# Substitutions in a minibinder against Golgi-associated plant pathogenesis-related protein 1

Our target is Golgi-associated plant pathogenesis-related protein 1.

Target sequence: MGKSASKQFHNEVLKAHNEYRQKHGVPPLKLCKNLNREAQQYSEALASTRILKHSPESSRGQCGENLAWASYDQTGKEVADRWYSEIKNYNFQQPGFTSGTGHFTAMVWKNTKKMGVGKASASDGSSFVVARYFPAGNVVNEGFFEENVLPPKK

Starting binder sequence: QEPKKPAAANINPKEHAEMLHHFIKSLKKQGDTFESLSEERQAIIREFYDTLKNDLGVEPDDLILSFLGLQ

The predicted pose of the binder on its target:
């Protein structure tokens, strides 16, 4: 991905995240060069293997991570919208980590401060998007979801 | 103090199945069969299939099964 196109993609993803975070009354994220580089590298690894699998770093809790795939080249807005759409599955009356909500909760995690994002195309025309977050969200210890995943403002 | 336990978002099983279907469709358009693929690509496709069936509990579709010679 060319530098101008990647800068536009990074900014589009960040803007969408921060619009959603504003709806939830949490501070905006900042782009982090290191997280962008790491996310880009991992997206390229995913595109080469075609296996949608979380990275070792995220599995060990060193960062948060959202993944996306489509059979075509994806925009930053549509990827963010797809992740956020999991809000429909989230029960704010019973905060916690449940299936089909983890992309949404990672996006709006109050204590996450920085993010990075990368995108890679595979030879079949599909694309892989990786977002990384620091500090990692989705901490399942008691009380963390209640503190960090706030309901949207009216 | 308890160690923090970050969790990763679940991989979408339907999205995973669509990925494998799309990849195999692309290979067939290029004239490939499973046997014509490198050992490395064969291993990747088998791992993908195993992930779908064994880890995500999704039955692979007819295109996938046919390409692997399982139908």
């Amino acid at each position: 991905m060319g530098k101008s196109a990647s800068k536009q993609f990074h900014n589009e993803v960040l803007k969408a995240h921060n619009e959603y975070r504003q709806k939830h009354g949490v501070p905006p994220l900042k782009l982090c060069k290191n997280l962008n580089r790491e996310a880009q590298q991992y997206s390229e690894a995913l595109a080469s293997t075609r296996i949608l699998k979380h990275s070792p770093e995220s599995s060990r809790g060193q960062c948060g991570e959202n993944l996306a795939w489509a059979s075509y080249d994806q925009t930053g807005k549509e990827v963010a919208d797809r992740w956020y759409s999991e809000i429909k599955n989230y029960n704010f009356q019973q905060p916690g980590f449940t299936s089909g909500t983890g992309h949404f909760t990672a996006m709006v995690w109050k204590n996450t401060k920085k993010m990075g994002v990368g995108k890679a195309s595979a030879s079949d025309g599909s694309s892989f998007v990786v977002a990384r977050y620091f500090p990692a969200g989705n901490v399942v210890n008691e009380g963390f979801f209640e503190e960090n995943v706030l309901p949207p403002k009216k | 103090q308890e160690p923090k336990k970050p969790a990763a978002a679940n991989i979408n099983p339907k999205e995973h199945a669509e990925m494998l279907h799309h990849f195999i469709k692309s290979l067939k358009k290029q004239g490939d069969t499973f046997e014509s693929l490198s050992e490395e690509r064969q291993a990747i496709i088998r791992e993908f299939y195993d992930t779908l069936k064994n880890d995500l509990g999704v039955e692979p579709d007819d295109l996938i099964l046919s390409f692997l010679g399982l139908q």

Every structure we discuss, and the effect of every substitution, is predicted by computation rather than measured.

## 1. I11M and E15F

If we give the binder I11M and E15F, it is predicted to bind worse. Both original residues touch target L52, and binder E15 also hydrogen-bonds to the backbone of target W69. The variant cannot be placed reliably on the target, and we cannot tell which substitution is responsible.

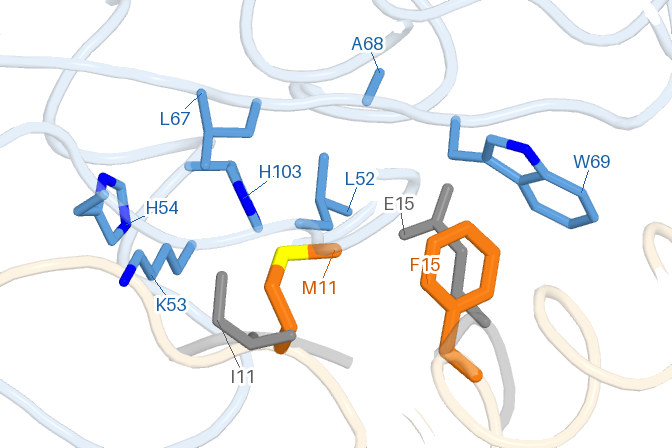
I11M and E15F near target L52 and W69, with old side chains gray, new ones orange and target residues blue. These views use one predicted model apiece and draw its polar contacts as dashes; the description keeps to bonds found in a majority of the models.

## 2. F23A

The modelled interaction between the target and the F23A variant is essentially unaffected. Binder F23, in the first helix, rests against target R50, while alanine keeps no consistent contact. The ring appears dispensable, although a new salt bridge from binder E15 to target R82 may compensate.

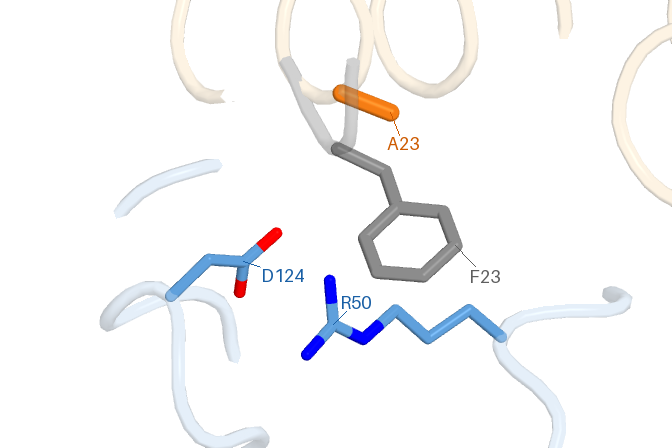
F23A with target R50 and D124.

## 3. H22S

Carrying H22S, the predicted complex appears less stable than with the best design so far. Binder H22 sits against target W69, S71 and D124, hydrogen-bonding to the D124 backbone. Serine is probably too short to span that site, but we have no dependable structure to check.

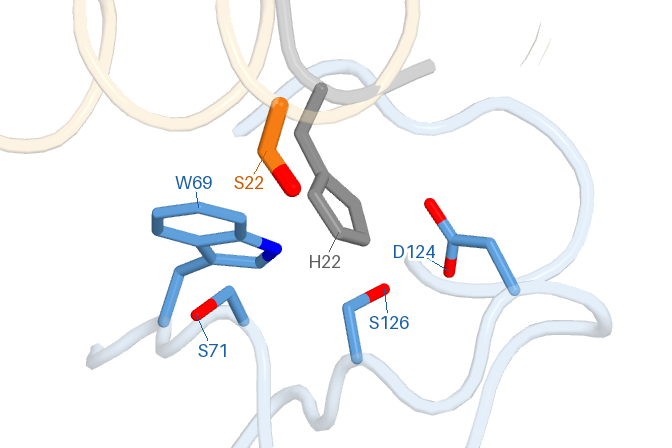
H22S with target W69, S71 and D124.

## 4. E18M

If E18M is made, we expect the binder to bind about equally well. Glutamate and methionine both lean on target W69 from the first helix, which suggests that this contact needs no negative charge.

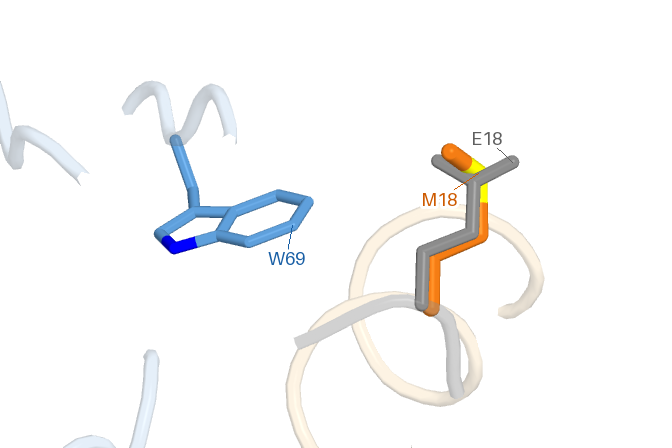
E18M beside target W69.

## 5. K4G and E18V

For K4G with E18V, the predicted effect on binding is unfavorable. Binder K4, in the N-terminal loop, lies against target V139 and F144, while binder E18 meets target W69. Glycine removes a side chain and valine suits helices poorly, so either could hurt, but the variant's placement is too uncertain to say.

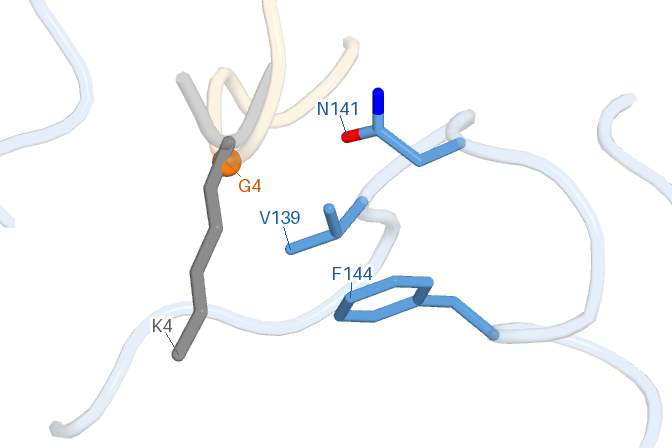
K4G with target V139, N141 and F144.

## 6. E47I

In silico, E47I should not appreciably alter affinity. From the second helix, isoleucine touches target I51 just as glutamate does. Giving this hydrophobic residue a hydrophobic partner brings no evident gain.

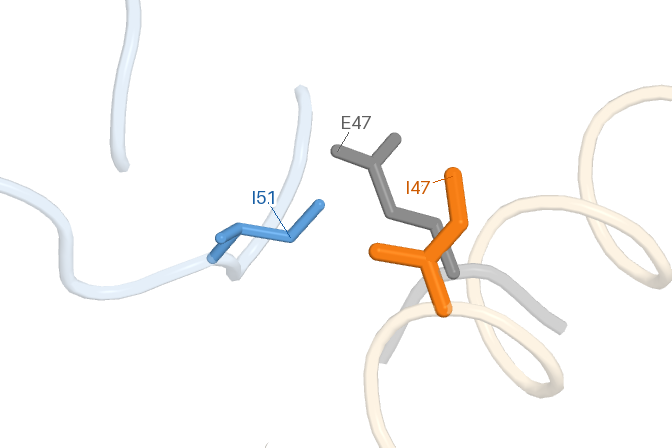
E47I beside target I51.

## 7. A9R

Given A9R, the binder is predicted to bind much as before. Binder A9 nestles against target G102 and H103, and its backbone hydrogen-bonds to target H54. Arginine gives these up and only grazes target F97. Binder N10 now reaches target G102, so the loop seems able to compensate by rearranging.

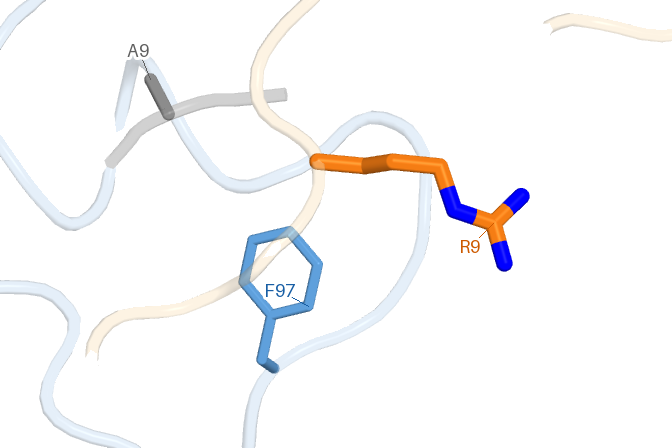
A9R near target F97, with the old binder laid onto the new pose.

## 8. F23S

The computed interaction with the F23S variant is about the same. Where the ring rests on target R50, serine merely brushes that residue and target D124. As with alanine, losing the ring seems to cost little.

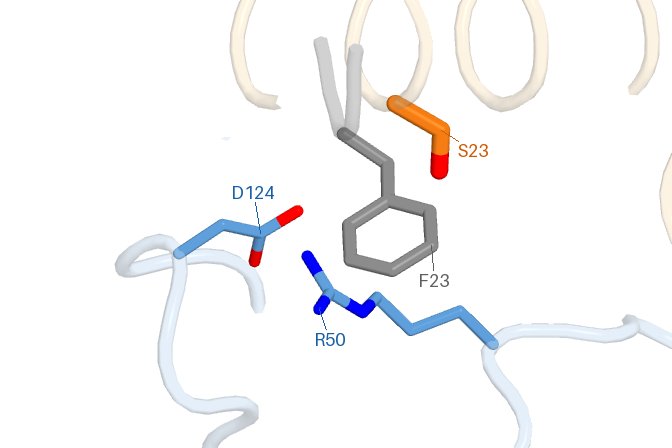
F23S with target R50 and D124.

## 9. H22R and E47I

With H22R and E47I, the modelled complex appears far less stable, and no trustworthy arrangement emerges. Since E47I alone is neutral, suspicion falls on H22R. A long, charged arginine may not fit where histidine sits among target W69, S71 and D124.

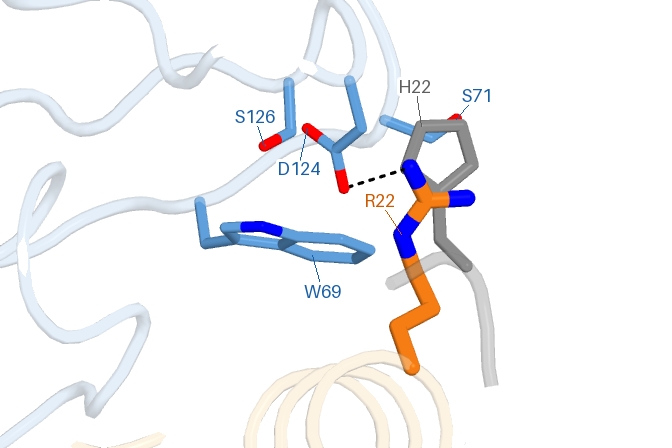
H22R with target W69, S71 and D124.

## 10. F23L and I44Q

If we make F23L and I44Q, the binder is expected to bind better. Leucine keeps the contact with target R50, while glutamine, like the isoleucine before it, only skims target T49 and I51.

Now notice the surrounding residues. Binder S26 gains a hydrogen bond to target R50, binder R41 bonds to the backbone of target T49, and binder E47 forms a salt bridge with target K53, although binder H22 loses its bond to the target D124 backbone. The helices may settle more favorably, but we cannot credit either substitution alone. We carry both forward.

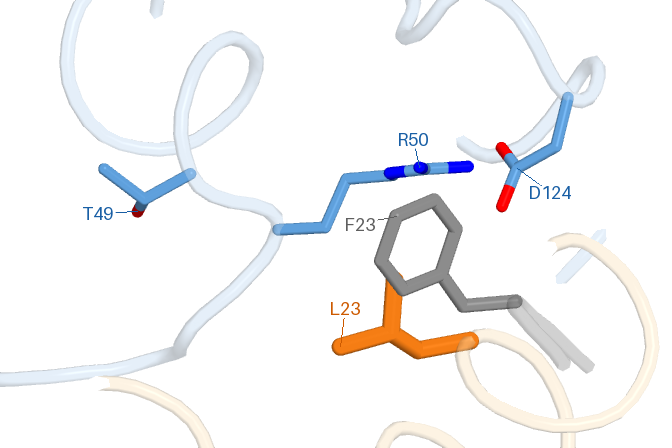
F23L with target T49, R50 and D124.

## 11. E2R and H22N

The prediction for E2R with H22N is unfavorable. Binder position 2 hardly reaches target N141 with either side chain. In the best design so far, binder H22 touches target W69 and hydrogen-bonds to target D124 itself. Asparagine keeps only the W69 contact, making the missing bond a plausible cause.

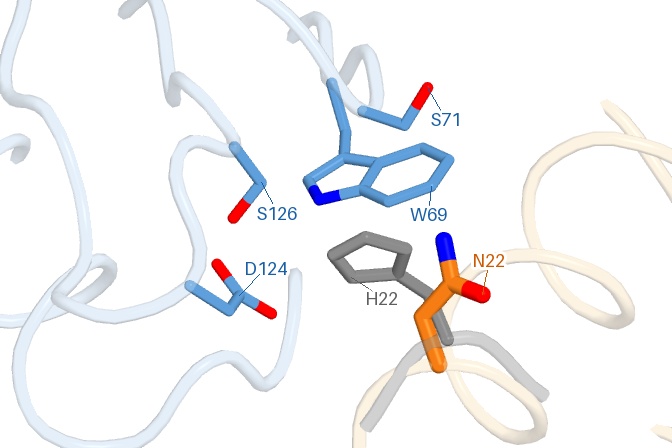
H22N with target W69 and D124.

## 12. K5Y

In silico, K5Y should raise affinity. Binder K5 makes backbone hydrogen bonds to target V140 and N141. Tyrosine instead lies against target G61 and V139, and binder K4 takes over those bonds. The loop apparently slides by a residue, preserving its backbone pairing while the broad ring covers a nonpolar patch. We keep K5Y.

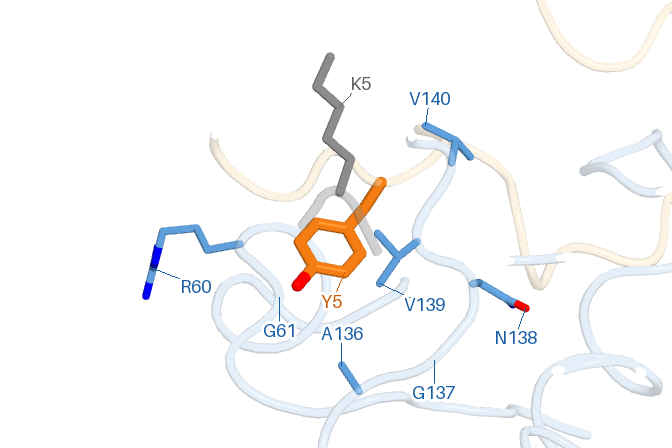
K5Y with target G61, V139 and V140, the old binder laid onto the new pose.

## 13. P6M and F48W

If the binder receives P6M and F48W, it is predicted to bind far worse. Methionine retains proline's contacts with target F97 and V140, and tryptophan retains phenylalanine's with target I51 and L52. However, binder N10 loses hydrogen bonds to target H54 and E65. A loop loosened by losing proline could explain this, as could crowding at binder position 48.

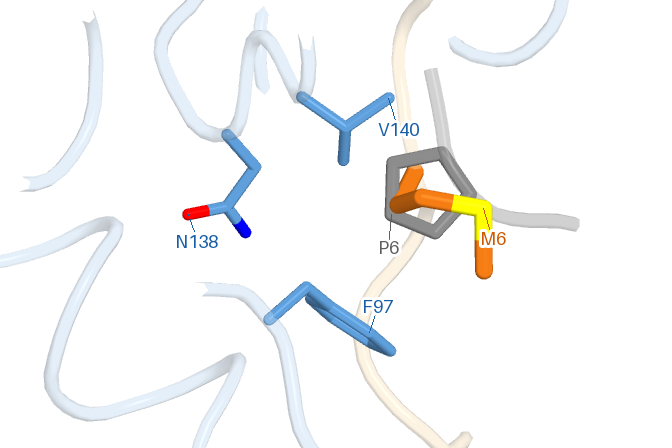
P6M with target F97, N138 and V140.

## 14. N10S

The predicted interaction with the N10S variant is largely unaffected. Serine loses asparagine's hydrogen bonds to target E65, N66, H103 and N138, yet keeps the backbone bond to target H54 and stays against target G102 and H103. Perhaps the loop's placement matters more here than the fuller polar network.

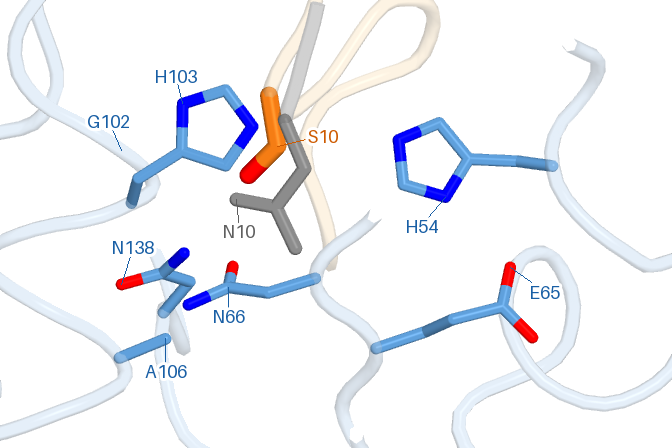
N10S with target H54, E65, N66, G102 and H103.

## 15. E18P

Carrying E18P, the computed complex appears less stable. Proline makes fuller contact with target W69, but binder A9 leaves target F97, and binder N10 loses bonds to target E65 and N66. Since methionine is tolerated here in the starting design, we might infer that proline distorts the helix and disturbs the preceding loop.

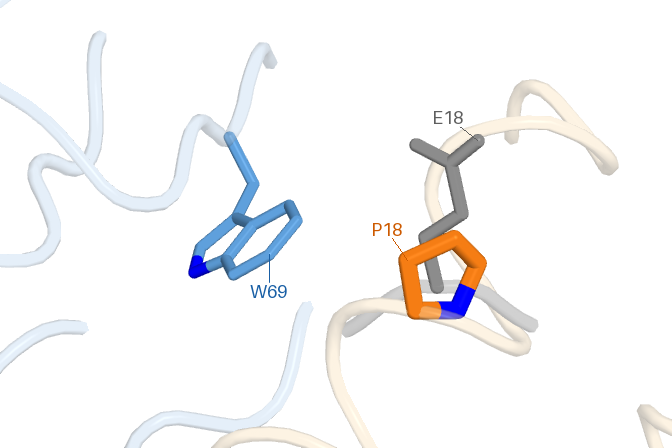
E18P beside target W69.

## 16. Y5N and N12F

If Y5N and N12F are made, we expect far worse binding. Asparagine gives up the ring's contacts with target G61 and V139 and resumes backbone pairing with target V140. Binder F12 gains contacts with target R82, W83, E86 and H103, but binder N10 loses its bond to target H54. The loop seems to slip back, though either substitution could contribute.

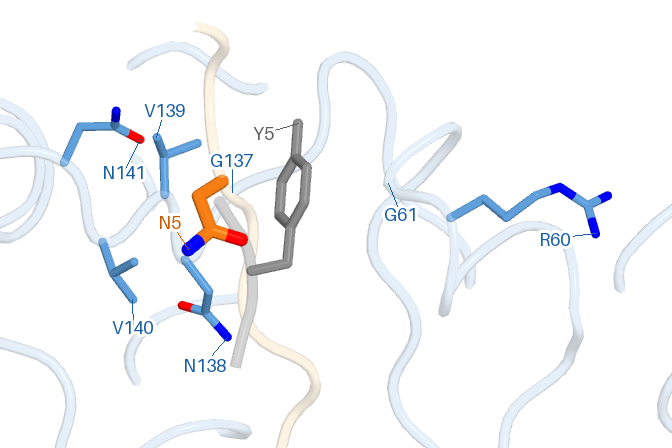
Y5N with target G61, V139, V140 and N141.

## 17. F48A

For F48A, the predicted effect on binding is strongly favorable. Binder F48, in the second helix, presses on target I51 and L52, whereas alanine scarcely reaches I51. Binder I11 gains contact with target H54, while binder N10 and E15 lose some contacts. These changes do not readily explain so large a gain, although the ring may have been crowding the interface. We carry F48A forward.

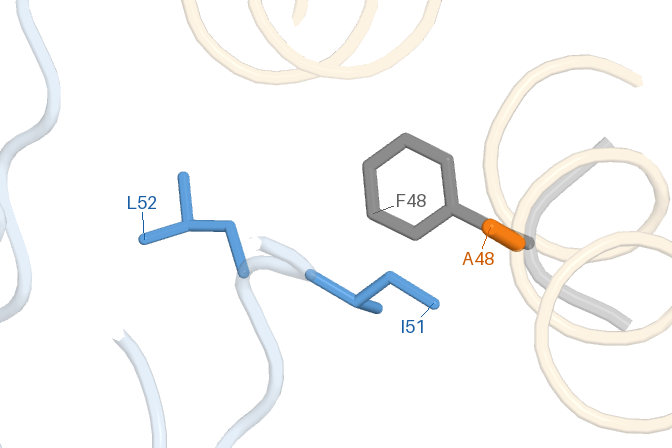
F48A with target I51 and L52.

## 18. N12D

In silico, N12D should leave affinity about unchanged. Binder N12, in the loop, only brushes target E86 and H103. Aspartate puts a negative charge near the negative E86, apparently at little cost, perhaps because this position is peripheral.

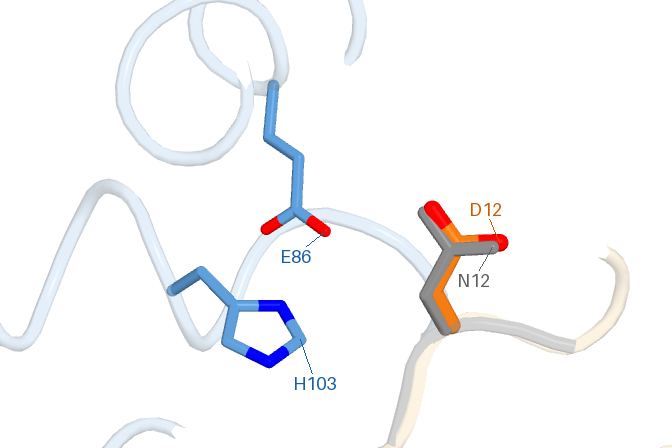
N12D with target E86 and H103.

## 19. N12Y

Given N12Y, the binder is predicted to bind worse. Tyrosine, like asparagine, makes only glancing contact with target E86 and H103, and binder E15 and A48 actually gain contacts. The contacts leave this result unexplained.

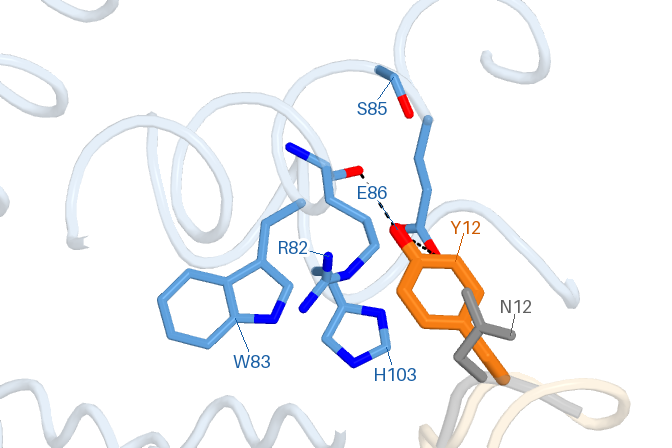
N12Y with target R82, E86 and H103.

## What this target wants from a binder

The best design overall carries K5Y, F23L, I44Q and F48A. It has a confidently modelled interface and is predicted to bind far better than the start.

Final sequence: QEPKYPAAANINPKEHAEMLHHLIKSLKKQGDTFESLSEERQAQIREAYDTLKNDLGVEPDDLILSFLGLQ

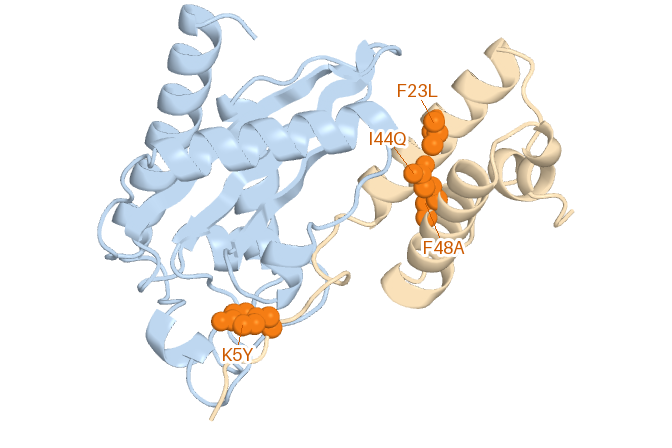
The final complex, with the target pale blue, the binder pale orange and side chains that differ from the start as orange spheres.

The predictions favor a binder loop whose backbone bonds to target V140, N141 and H54. They favor tyrosine at binder position 5, against target G61 and V139, and accept a small polar residue at position 10, beside target G102 and H103.

In the first helix, they favor histidine at binder position 22, between target W69 and D124; every variant replacing it fares worse. Hydrophobic binder M19 and L23 cover target R50 and I51, although position 23 tolerates small residues. Binder S26, R41 and E47 add polar links to target R50, T49 and K53, respectively. At binder position 48, small alanine is preferred to phenylalanine.

Finally, the predictions argue against proline at binder position 18 and, more tentatively, against aromatic bulk at position 12. Extra contacts alone do not ensure better predicted binding.